# Reading a binding interface: a minibinder against CyaY

The target is the iron donor protein CyaY from Myxococcota. Its binding site is an exposed face of a β-sheet, together with neighboring loops and helices, and our binder is a 64-residue, two-helix miniprotein.

Target: MTLALDELTEVNIALPRPGWAAVAHRLDGTKSCYEARMDEADFDRVARDELRHLEDAFAEVDPDDVEVSSSDGVLRLDLRDGTKIVINSHRAARQIWMAAVSTAWHFDPAPVTGGSWKAPKNGDELRPTLARLIEQRIGLALAL

Starting binder: SPSRYSRAEQQEVLRRLTRIHSRIRDYLIREYGGSEDERVRDAAEEIMSAGFILIVKVLTVLSQ

The two are predicted to dock like this:
């Protein structure tokens, strides 16, 4: 039994671009973004390194406590209480996103924030937040 | 009780949903990320956060 996800994945969800408005607004937004934004290749490298670091750390954890899976740059953690945590990179946003239960975090890259992947909204840092979430859920203390 | 999806099936659904989410996110960032109106920028981000959370909920259901 296969869902029709192939059709959804192949459907062009990108709406037609407004030609004139897109040109005008990009000029203004481009100026602002260039001074604040990490280039794409540097972002890909540091995001890949962070996801690999996390994957390596969880590979040393008993899979009965936390099972780690990775595919196409998406990291999945299965906690023994049934909790799922999903982490992936979003190149266009220059962020790593993490979600668990009913909460999502958007982290800016460590080189941009001065040393940690950090959520601009509230200052949460990726590794301590993830460690705290796991400890809260299953009582396992991890150094990430 | 109903059969659960295999782990491979769960991973394929996760892969497809995250690809769809990324395409919607890229569209929203492109069209609304530079808006002068903070409410528009905030709404686009809220939609994407809600979508990502929904993916985790779908995964949870498939794994039961």
């Amino acid at each position: 039994m296969t869902l029709a996800l192939d059709e959804l994945t192949e459907v062009n969800i990108a709406l037609p671009r407004p030609g004139w408005a897109a040109v005008a607004h990009r000029l203004d937004g481009t100026k602002s973004c260039y001074e604040a934004r990490m280039d794409e290749a540097d972002f890909d490298r540091v995001a890949r390194d962070e996801l690999r670091h996390l994957e390596d750390a969880f590979a040393e954890v008993d899979p009965d406590d936390v099972e780690v899976s990775s595919s196409d740059g998406v990291l999945r953690l299965d906690l023994r209480d049934g909790t799922k945590i999903v982490i992936n990179s979003h190149r266009a946003a220059r962020q790593i996103w993490m979600a668990a239960v009913s909460t999502a975090w958007h982290f800016d890259p460590a080189p941009v924030t001065g040393g940690s992947w950090k959520a601009p909204k509230n200052g949460d840092e990726l590794r301590p937040t993830l460690a705290r979430l796991i400890e809260q859920r299953i009582g396992l203390a991890l150094a990430l | 009780s109903p059969s659960r999806y295999s782990r491979a099936e769960q991973q394929e659904v996760l892969r497809r949903l995250t690809r769809i989410h990324s395409r919607i996110r890229d569209y929203l960032i492109r069209e609304y990320g530079g808006s002068e109106d903070e409410r528009v920028r905030d709404a686009a981000e809220e939609i994407m956060s809600a979508g990502f959370i929904l993916i985790v909920k779908v995964l949870t259901v498939l794994s039961q």

All structures and outcomes here come from computational prediction, not measurement. Each trial alters the parent, meaning the best design so far. Target residues are marked as CyaY's; all others are the binder's.

## 1. Positions 14, 25 and 59

Would leucine 14 to phenylalanine, arginine 25 to histidine and leucine 59 to asparagine tighten or loosen the grip on the target?

Prediction: Loosen it greatly. Phe14 still lies against CyaY's Val74, Arg76 and Val86, and His25 keeps the hydrogen bond to its His90. Asn59 trades packing against CyaY's Arg76 and Lys84 for a hydrogen bond to Arg76, which Gln11 releases. Poorer packing around that arginine may be responsible.

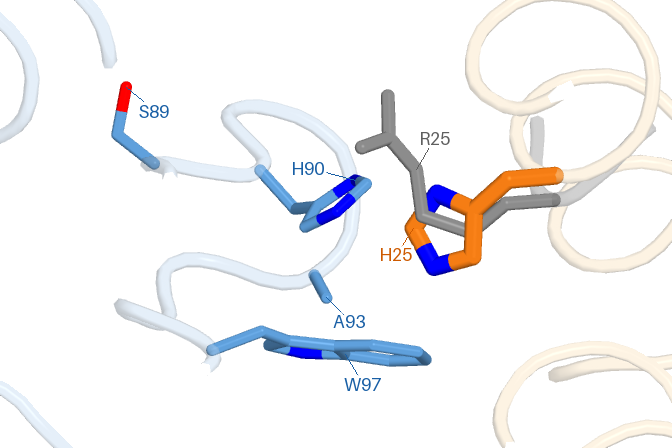
Arginine 25 to histidine near CyaY's His90 and Trp97, with the old side chain gray, the new orange and target residues blue. These views use one predicted model apiece and draw its polar contacts as dashes; a bond that most other predictions lack is treated as absent in the text.

## 2. Positions 27 and 46

How does a variant with tyrosine 27 to phenylalanine and glutamate 46 to arginine compare with the parent?

Prediction: It probably matches it. The binder shifts, position 27 leaves CyaY's Leu15, and position 46 makes no lasting contact either way. Ile20 also leaves CyaY's Leu8 and Thr9, suggesting that this edge matters little.

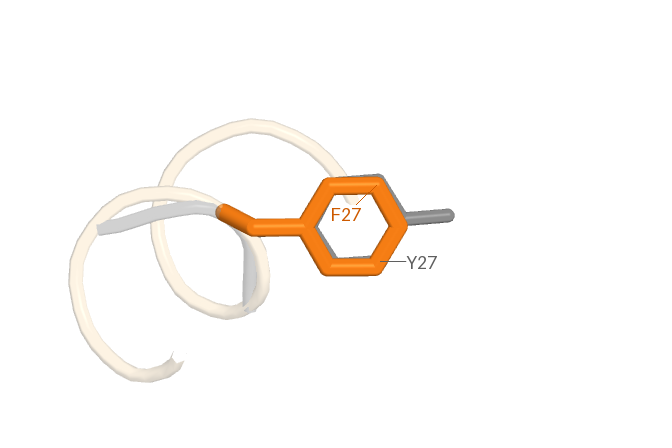
Tyrosine 27 to phenylalanine, old binder overlaid on the new pose, with no target residue close enough to draw.

## 3. Positions 16 and 23

Consider arginine 16 to serine with arginine 23 to glutamine: better binder, worse binder, or equivalent?

Prediction: Equivalent. The pose moves, losing Arg16's salt bridge to CyaY's Asp6 and Arg23's hydrogen bond to its Thr9 backbone. Exposed polar pairs often contribute little, since water competes for both partners.

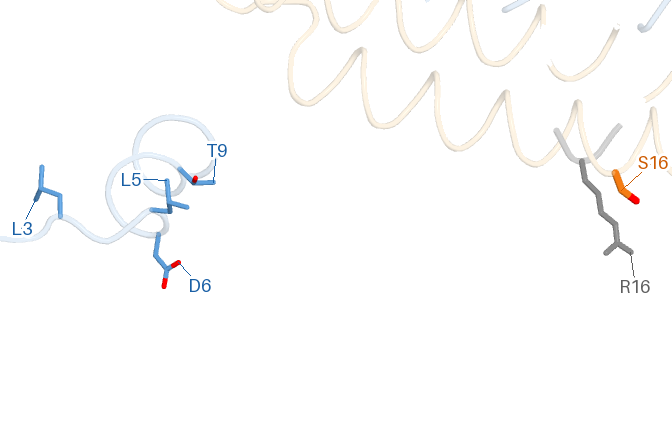
Arginine 16 to serine near CyaY's Leu5, Asp6 and Thr9.

## 4. Positions 14, 23 and 30

Would leucine 14 to valine, arginine 23 to glycine and arginine 30 to glutamine hurt how this binder sticks?

Prediction: Yes, badly. Leu14 covers CyaY's Val74, Arg76 and Val86, whereas the shorter valine only grazes Val74. Gly23 loses the backbone hydrogen bond and may weaken the helix. Gln30 removes a positive charge near CyaY's Arg17, but any relief appears outweighed.

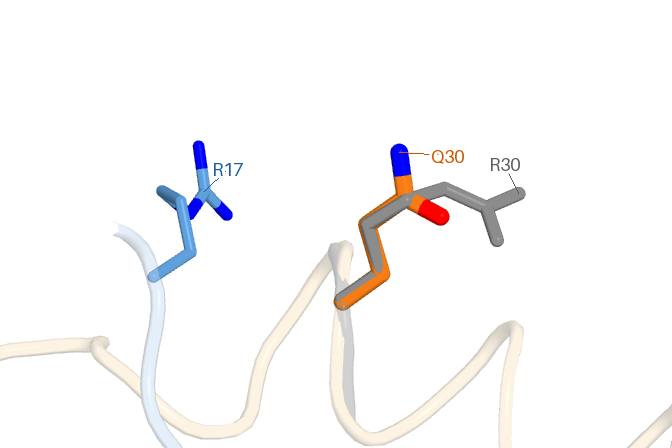
Arginine 30 to glutamine near CyaY's Arg17, old binder overlaid on the new pose.

## 5. Positions 23 and 24

Is binding preserved with arginine 23 to glutamine and isoleucine 24 to valine?

Prediction: Yes, essentially preserved. Position 24 has no stable contact before or after. The binder shifts and again gives up its hydrogen bond to CyaY's Thr9, which looks dispensable.

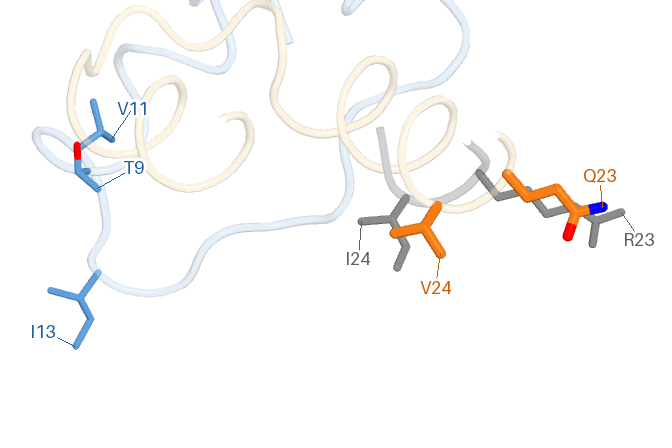
Arginine 23 to glutamine and isoleucine 24 to valine near CyaY's Thr9, Val11 and Ile13.

## 6. Positions 30 and 49

Would arginine 30 to lysine and serine 49 to alanine tighten or loosen the grip?

Prediction: Neither, likely. Lys30 sits clear of CyaY's Arg17, and Ala49 cannot make serine's hydrogen bond to its His106. In the shifted pose, Lys57 gains hydrogen bonds to CyaY's Val101 backbone and Ser102, perhaps compensating.

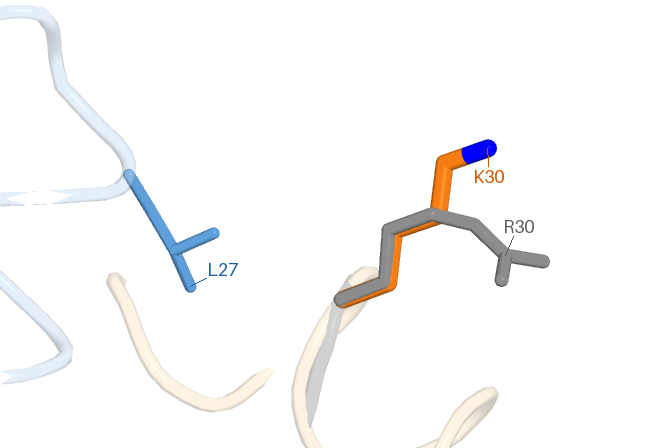
Arginine 30 to lysine near CyaY's Leu27, old binder overlaid on the new pose.

## 7. Positions 22 and 59

How do serine 22 to tyrosine and leucine 59 to tryptophan fare against the parent?

Prediction: The variant probably falls far below it. Tyr22 gains hydrogen bonds to CyaY's Asp72 backbone and Asn88, and Trp59 spreads beyond leucine's footprint onto its Leu77, Asp78 and Val86. But the binder moves, and Arg7 loses its links to CyaY's Ser69 and Asp78. Added bulk may displace more than it gains.

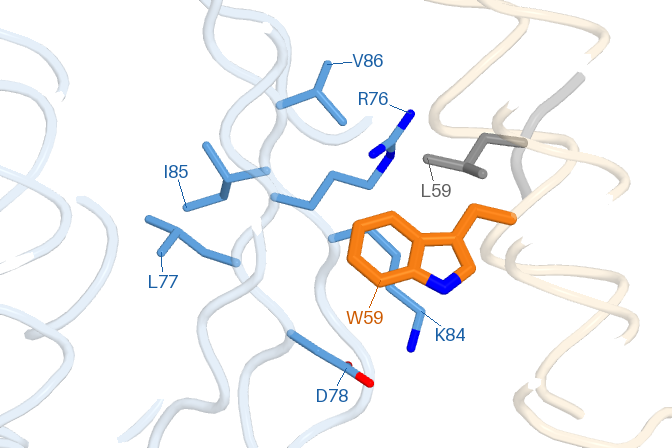
Leucine 59 to tryptophan near CyaY's Arg76, Asp78, Lys84 and Val86.

## 8. Positions 10, 14 and 19

Take glutamine 10 to lysine, leucine 14 to tryptophan and arginine 19 to isoleucine: better, worse, or equivalent?

Prediction: A much worse binder. No reliable pose emerges, so we can reason only from the parent, where Arg19 touches CyaY's Thr9 and both Gln10 and Leu14 meet its Arg76. Lysine could repel that arginine, and tryptophan could overfill the space beside it.

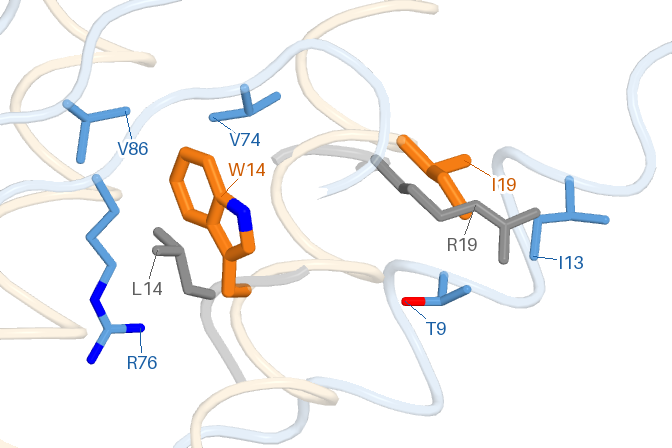
Leucine 14 to tryptophan and arginine 19 to isoleucine, with CyaY's Thr9, Val74, Arg76 and Val86.

## 9. Positions 32, 46 and 49

Would tyrosine 32 to phenylalanine, glutamate 46 to arginine and serine 49 to aspartate hurt binding?

Prediction: No, they should help, and this becomes the parent. Phe32 gains contact with CyaY's Trp20, while Arg46 stays off the target. Asp49 keeps the hydrogen bond to CyaY's His106 and adds packing against its Ala104. A carboxylate suits a histidine partner, though no substitution is isolated here.

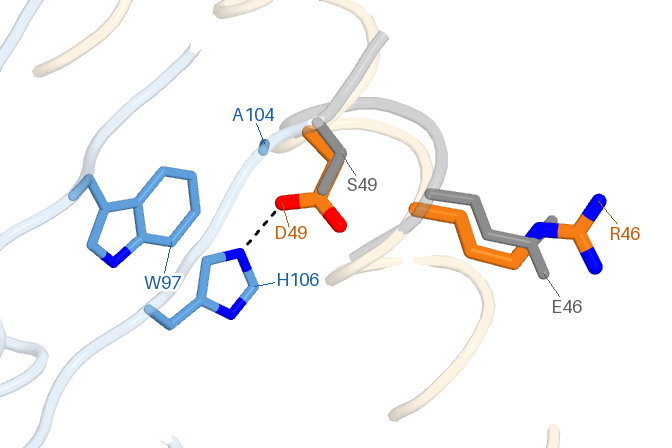
Serine 49 to aspartate and glutamate 46 to arginine near CyaY's Trp97, Ala104 and His106.

## 10. Positions 10, 17, 18 and 62

Does binding survive glutamine 10 to phenylalanine, leucine 17 to glutamate, threonine 18 to alanine and leucine 62 to phenylalanine?

Prediction: It is sharply reduced, and the placement is uncertain. Phenylalanine cannot replace Gln10's hydrogen bond to CyaY's Arg76, and alanine offers its Val74 less surface than Thr18 does. Leu17 and Leu62 make no stable target contact, but may support the binder's fold.

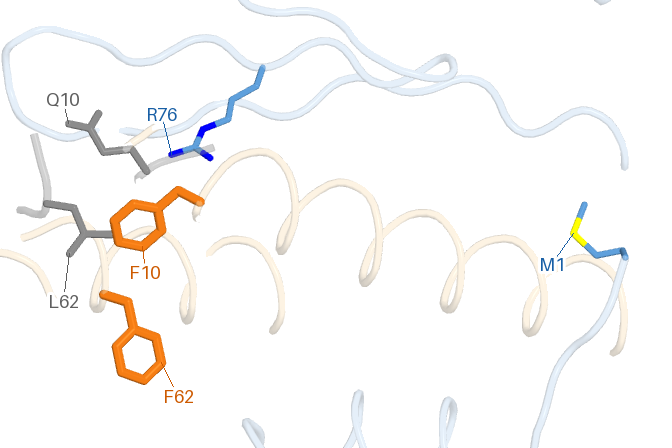
Glutamine 10 and leucine 62 to phenylalanine, with CyaY's Met1 and Arg76.

## 11. Positions 18, 32 and 57

Would threonine 18 to leucine, phenylalanine 32 to tyrosine and lysine 57 to tyrosine tighten or loosen the grip?

Prediction: Probably neither. Leu18 stays on CyaY's Val74, although Leu14 slips off it, and position 57 loses only a glancing contact. Tyr32 gives up CyaY's Trp20, hinting that this contact is not essential.

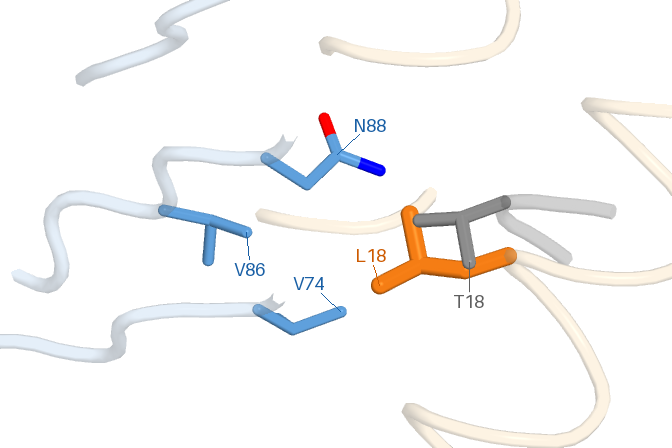
Threonine 18 to leucine near CyaY's Val74, Val86 and Asn88.

## 12. Positions 29, 32 and 53

Where do isoleucine 29 to valine, phenylalanine 32 to methionine and isoleucine 53 to glutamine leave us relative to the parent?

Prediction: Probably below it. Val29 scarcely reaches CyaY's Ala92 and Ala93, Met32 leaves its Trp20, and Gln53 keeps its Ser102 and Thr103 but loses Ala104. Thinner nonpolar packing is a plausible cause, despite new contacts from Val56.

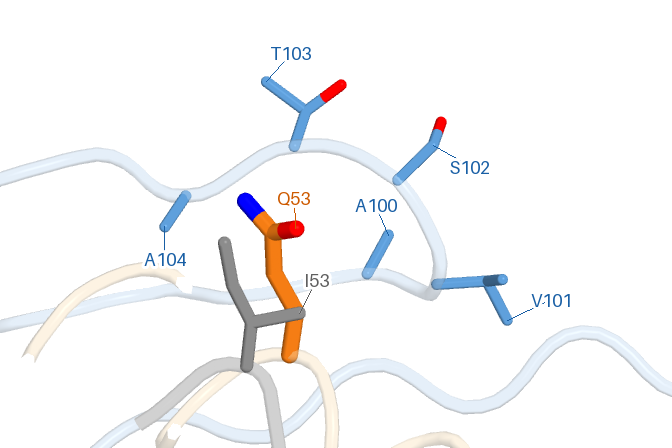
Isoleucine 53 to glutamine near CyaY's Ser102, Thr103 and Ala104.

## 13. Positions 14, 24 and 31

Now leucine 14 to alanine, isoleucine 24 to methionine and glutamate 31 to arginine: better, worse, or equivalent?

Prediction: A far worse binder. Ala14 loses all of leucine's packing, and positions 24 and 31 leave CyaY's Ile13 and Pro18. The pose shifts and Gln11 releases CyaY's Arg76. Both larger and smaller replacements for Leu14 accompany steep predicted losses, suggesting a size-sensitive fit.

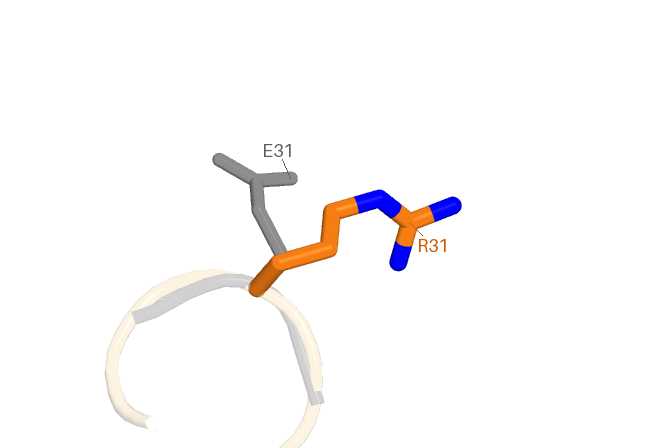
Glutamate 31 to arginine, old binder overlaid on the new pose, with no target residue near enough to draw.

## 14. Positions 23, 31, 36 and 59

Would arginine 23 to histidine, glutamate 31 to aspartate, glutamate 36 to lysine and leucine 59 to glycine hurt binding?

Prediction: Yes, severely. Positions 23, 31 and 36 shed peripheral contacts, including CyaY's Pro18 and Arg26. Gly59 abandons its Arg76 and only brushes Lys84, while the binder moves and Gln10 switches from CyaY's Arg76 to Lys84. Leucine probably suits the carbon-rich stems of these basic residues.

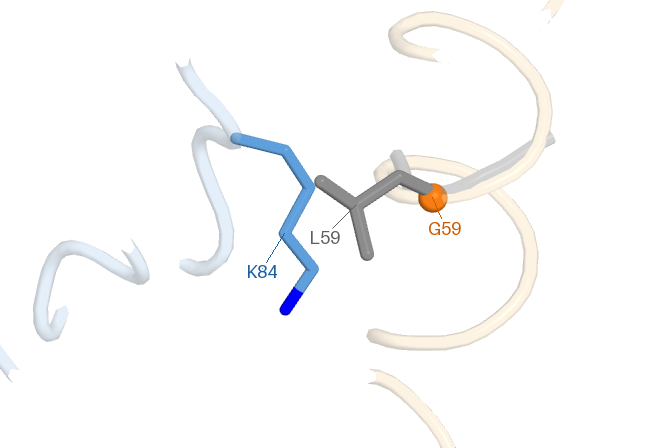
Leucine 59 to glycine near CyaY's Lys84, old binder overlaid on the new pose.

## 15. Positions 2, 18, 25 and 36

Is binding preserved with proline 2 to arginine, threonine 18 to serine, arginine 25 to lysine and glutamate 36 to proline?

Prediction: Preserved and improved, giving a new parent. Arg2 stays off the target, Ser18 has a lighter touch on CyaY's Val74, and Pro36 leaves its Arg26. Lys25 still rests on CyaY's His90 and Trp97, without arginine's hydrogen bond. These contacts do not explain the gain.

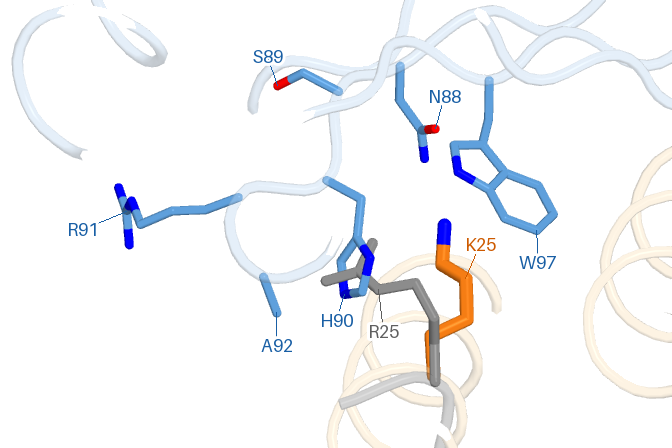
Arginine 25 to lysine near CyaY's His90 and Trp97.

## 16. Positions 23, 25 and 27

Would arginine 23 to leucine, lysine 25 to arginine and tyrosine 27 to phenylalanine tighten or loosen the grip?

Prediction: Loosen it. Arg25 regains its hydrogen bond to CyaY's His90, but the Ser22 backbone loses one to the same residue. Leu23 drops backbone hydrogen bonds to CyaY's Thr9 and Val11, and Phe27 leaves its Leu15. Similar edge losses are tolerated in earlier trials, so suspicion falls tentatively on Arg25.

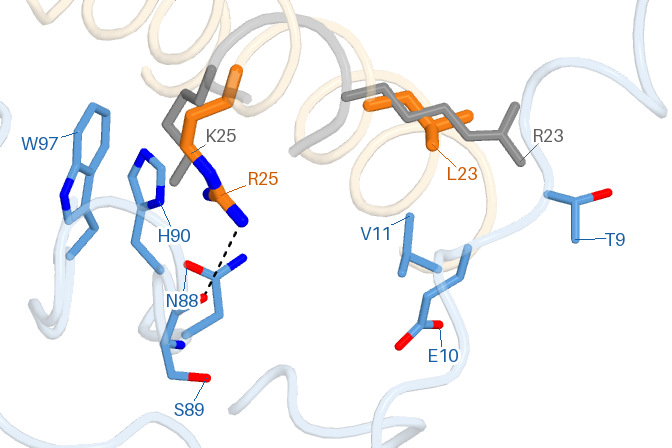
Lysine 25 to arginine and arginine 23 to leucine near CyaY's Thr9, Val11, His90 and Trp97.

## 17. Positions 25 and 38

How does a variant with lysine 25 to valine and glutamate 38 to aspartate compare with the parent?

Prediction: It probably outperforms it, and becomes the parent. Val25 keeps the packing against CyaY's His90 and Trp97, and Arg7 regains contact with its Glu67. Position 38 stays off the target. Valine may cover those rings without the cost of partly burying a charge, although Asp38 could contribute indirectly.

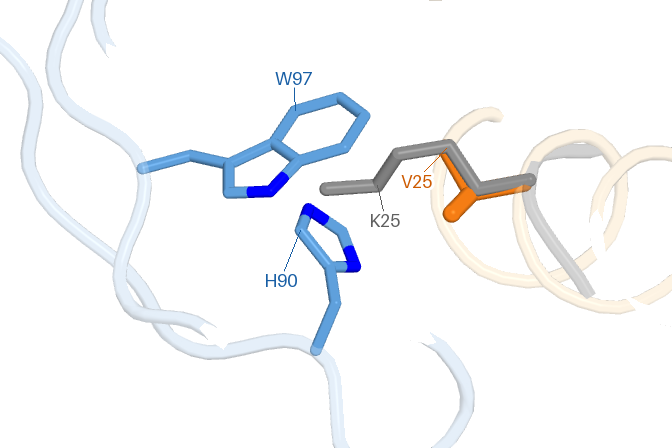
Lysine 25 to valine near CyaY's His90 and Trp97, old binder overlaid on the new pose.

## 18. Positions 16, 34, 35 and 58

Consider arginine 16 to glutamate, glycine 34 to glutamate, serine 35 to aspartate and valine 58 to threonine: better, worse, or equivalent?

Prediction: Equivalent. Positions 16 and 58 have no lasting contacts either way. Loop positions 34 and 35 leave CyaY's Trp20, while Lys57 gains a hydrogen bond to its Ser102. The periphery seems to tolerate added negative charge.

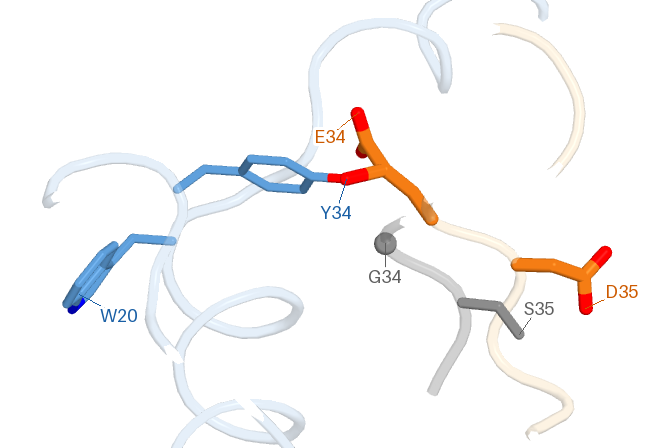
Glycine 34 to glutamate and serine 35 to aspartate, with CyaY's Trp20 and Tyr34.

## 19. Positions 11, 30, 39 and 52

Would glutamine 11 to alanine, arginine 30 to lysine, arginine 39 to lysine and phenylalanine 52 to arginine hurt binding?

Prediction: Yes, heavily. Phe52 spans CyaY's Val86, Asn88, Trp97, Met98 and Ala99; in the shifted pose, arginine retains only Ala99. Ala11 loses the hydrogen bond to CyaY's Arg76, while the lysines make little or no contact. Placing a charge on this largely nonpolar patch is the likeliest cause.

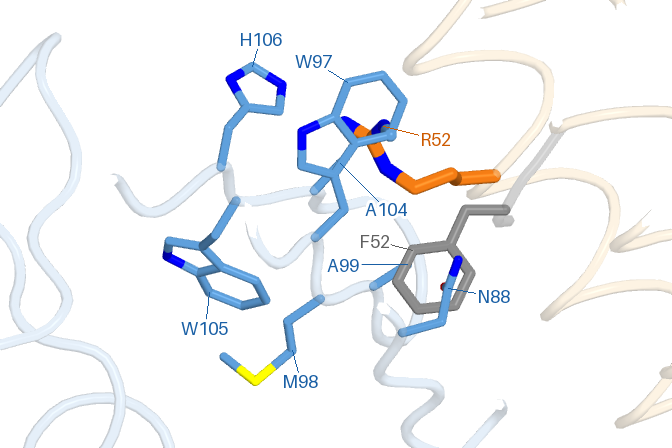
Phenylalanine 52 to arginine near CyaY's Asn88, Trp97, Met98 and Ala99.

## What the target wants

The best design comes from trial 17 and carries forward the substitutions of trials 9 and 15, with valine now at position 25. It has a confidently modelled interface and is predicted to bind far better than the start.

Final binder: SRSRYSRAEQQEVLRRLSRIHSRIVDYLIREFGGSPDDRVRDAAERIMDAGFILIVKVLTVLSQ

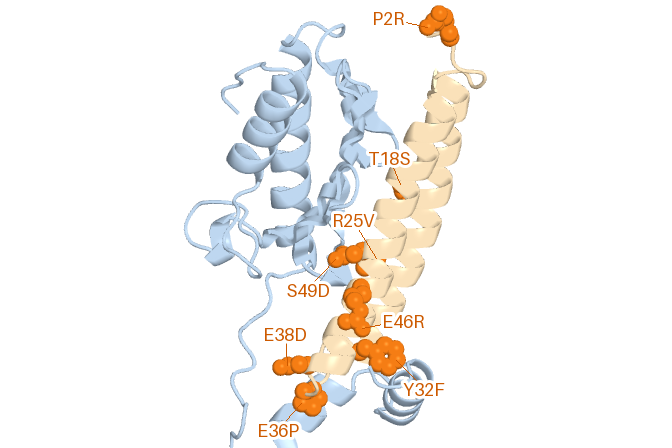
The final complex, with CyaY pale blue, the binder pale orange and side chains that differ from the start as orange spheres.

The predictions favor a closely fitted nonpolar center: Leu14 on CyaY's Val74, Arg76 and Val86, Leu59 along its Arg76 and Lys84, and aromatic Phe52 beside its Trp97. Ile29, Ile53 and Val56 extend this packing, and compact, uncharged Val25 appears to suit CyaY's His90 and Trp97.

Around that center, the favored design keeps polar partners: Arg7 for CyaY's Glu67, Ser69 and Asp78, neutral Gln10 and Gln11 for its Arg76, and acidic Glu45 and Asp49 for its His106. Contacts with CyaY's N-terminal stretch and Trp20 look more negotiable.

Because substitutions come in groups, individual assignments remain inferences. Still, the predictions favor designs that avoid resizing either leucine, placing charge at position 52, or trading central packing for extra hydrogen bonds.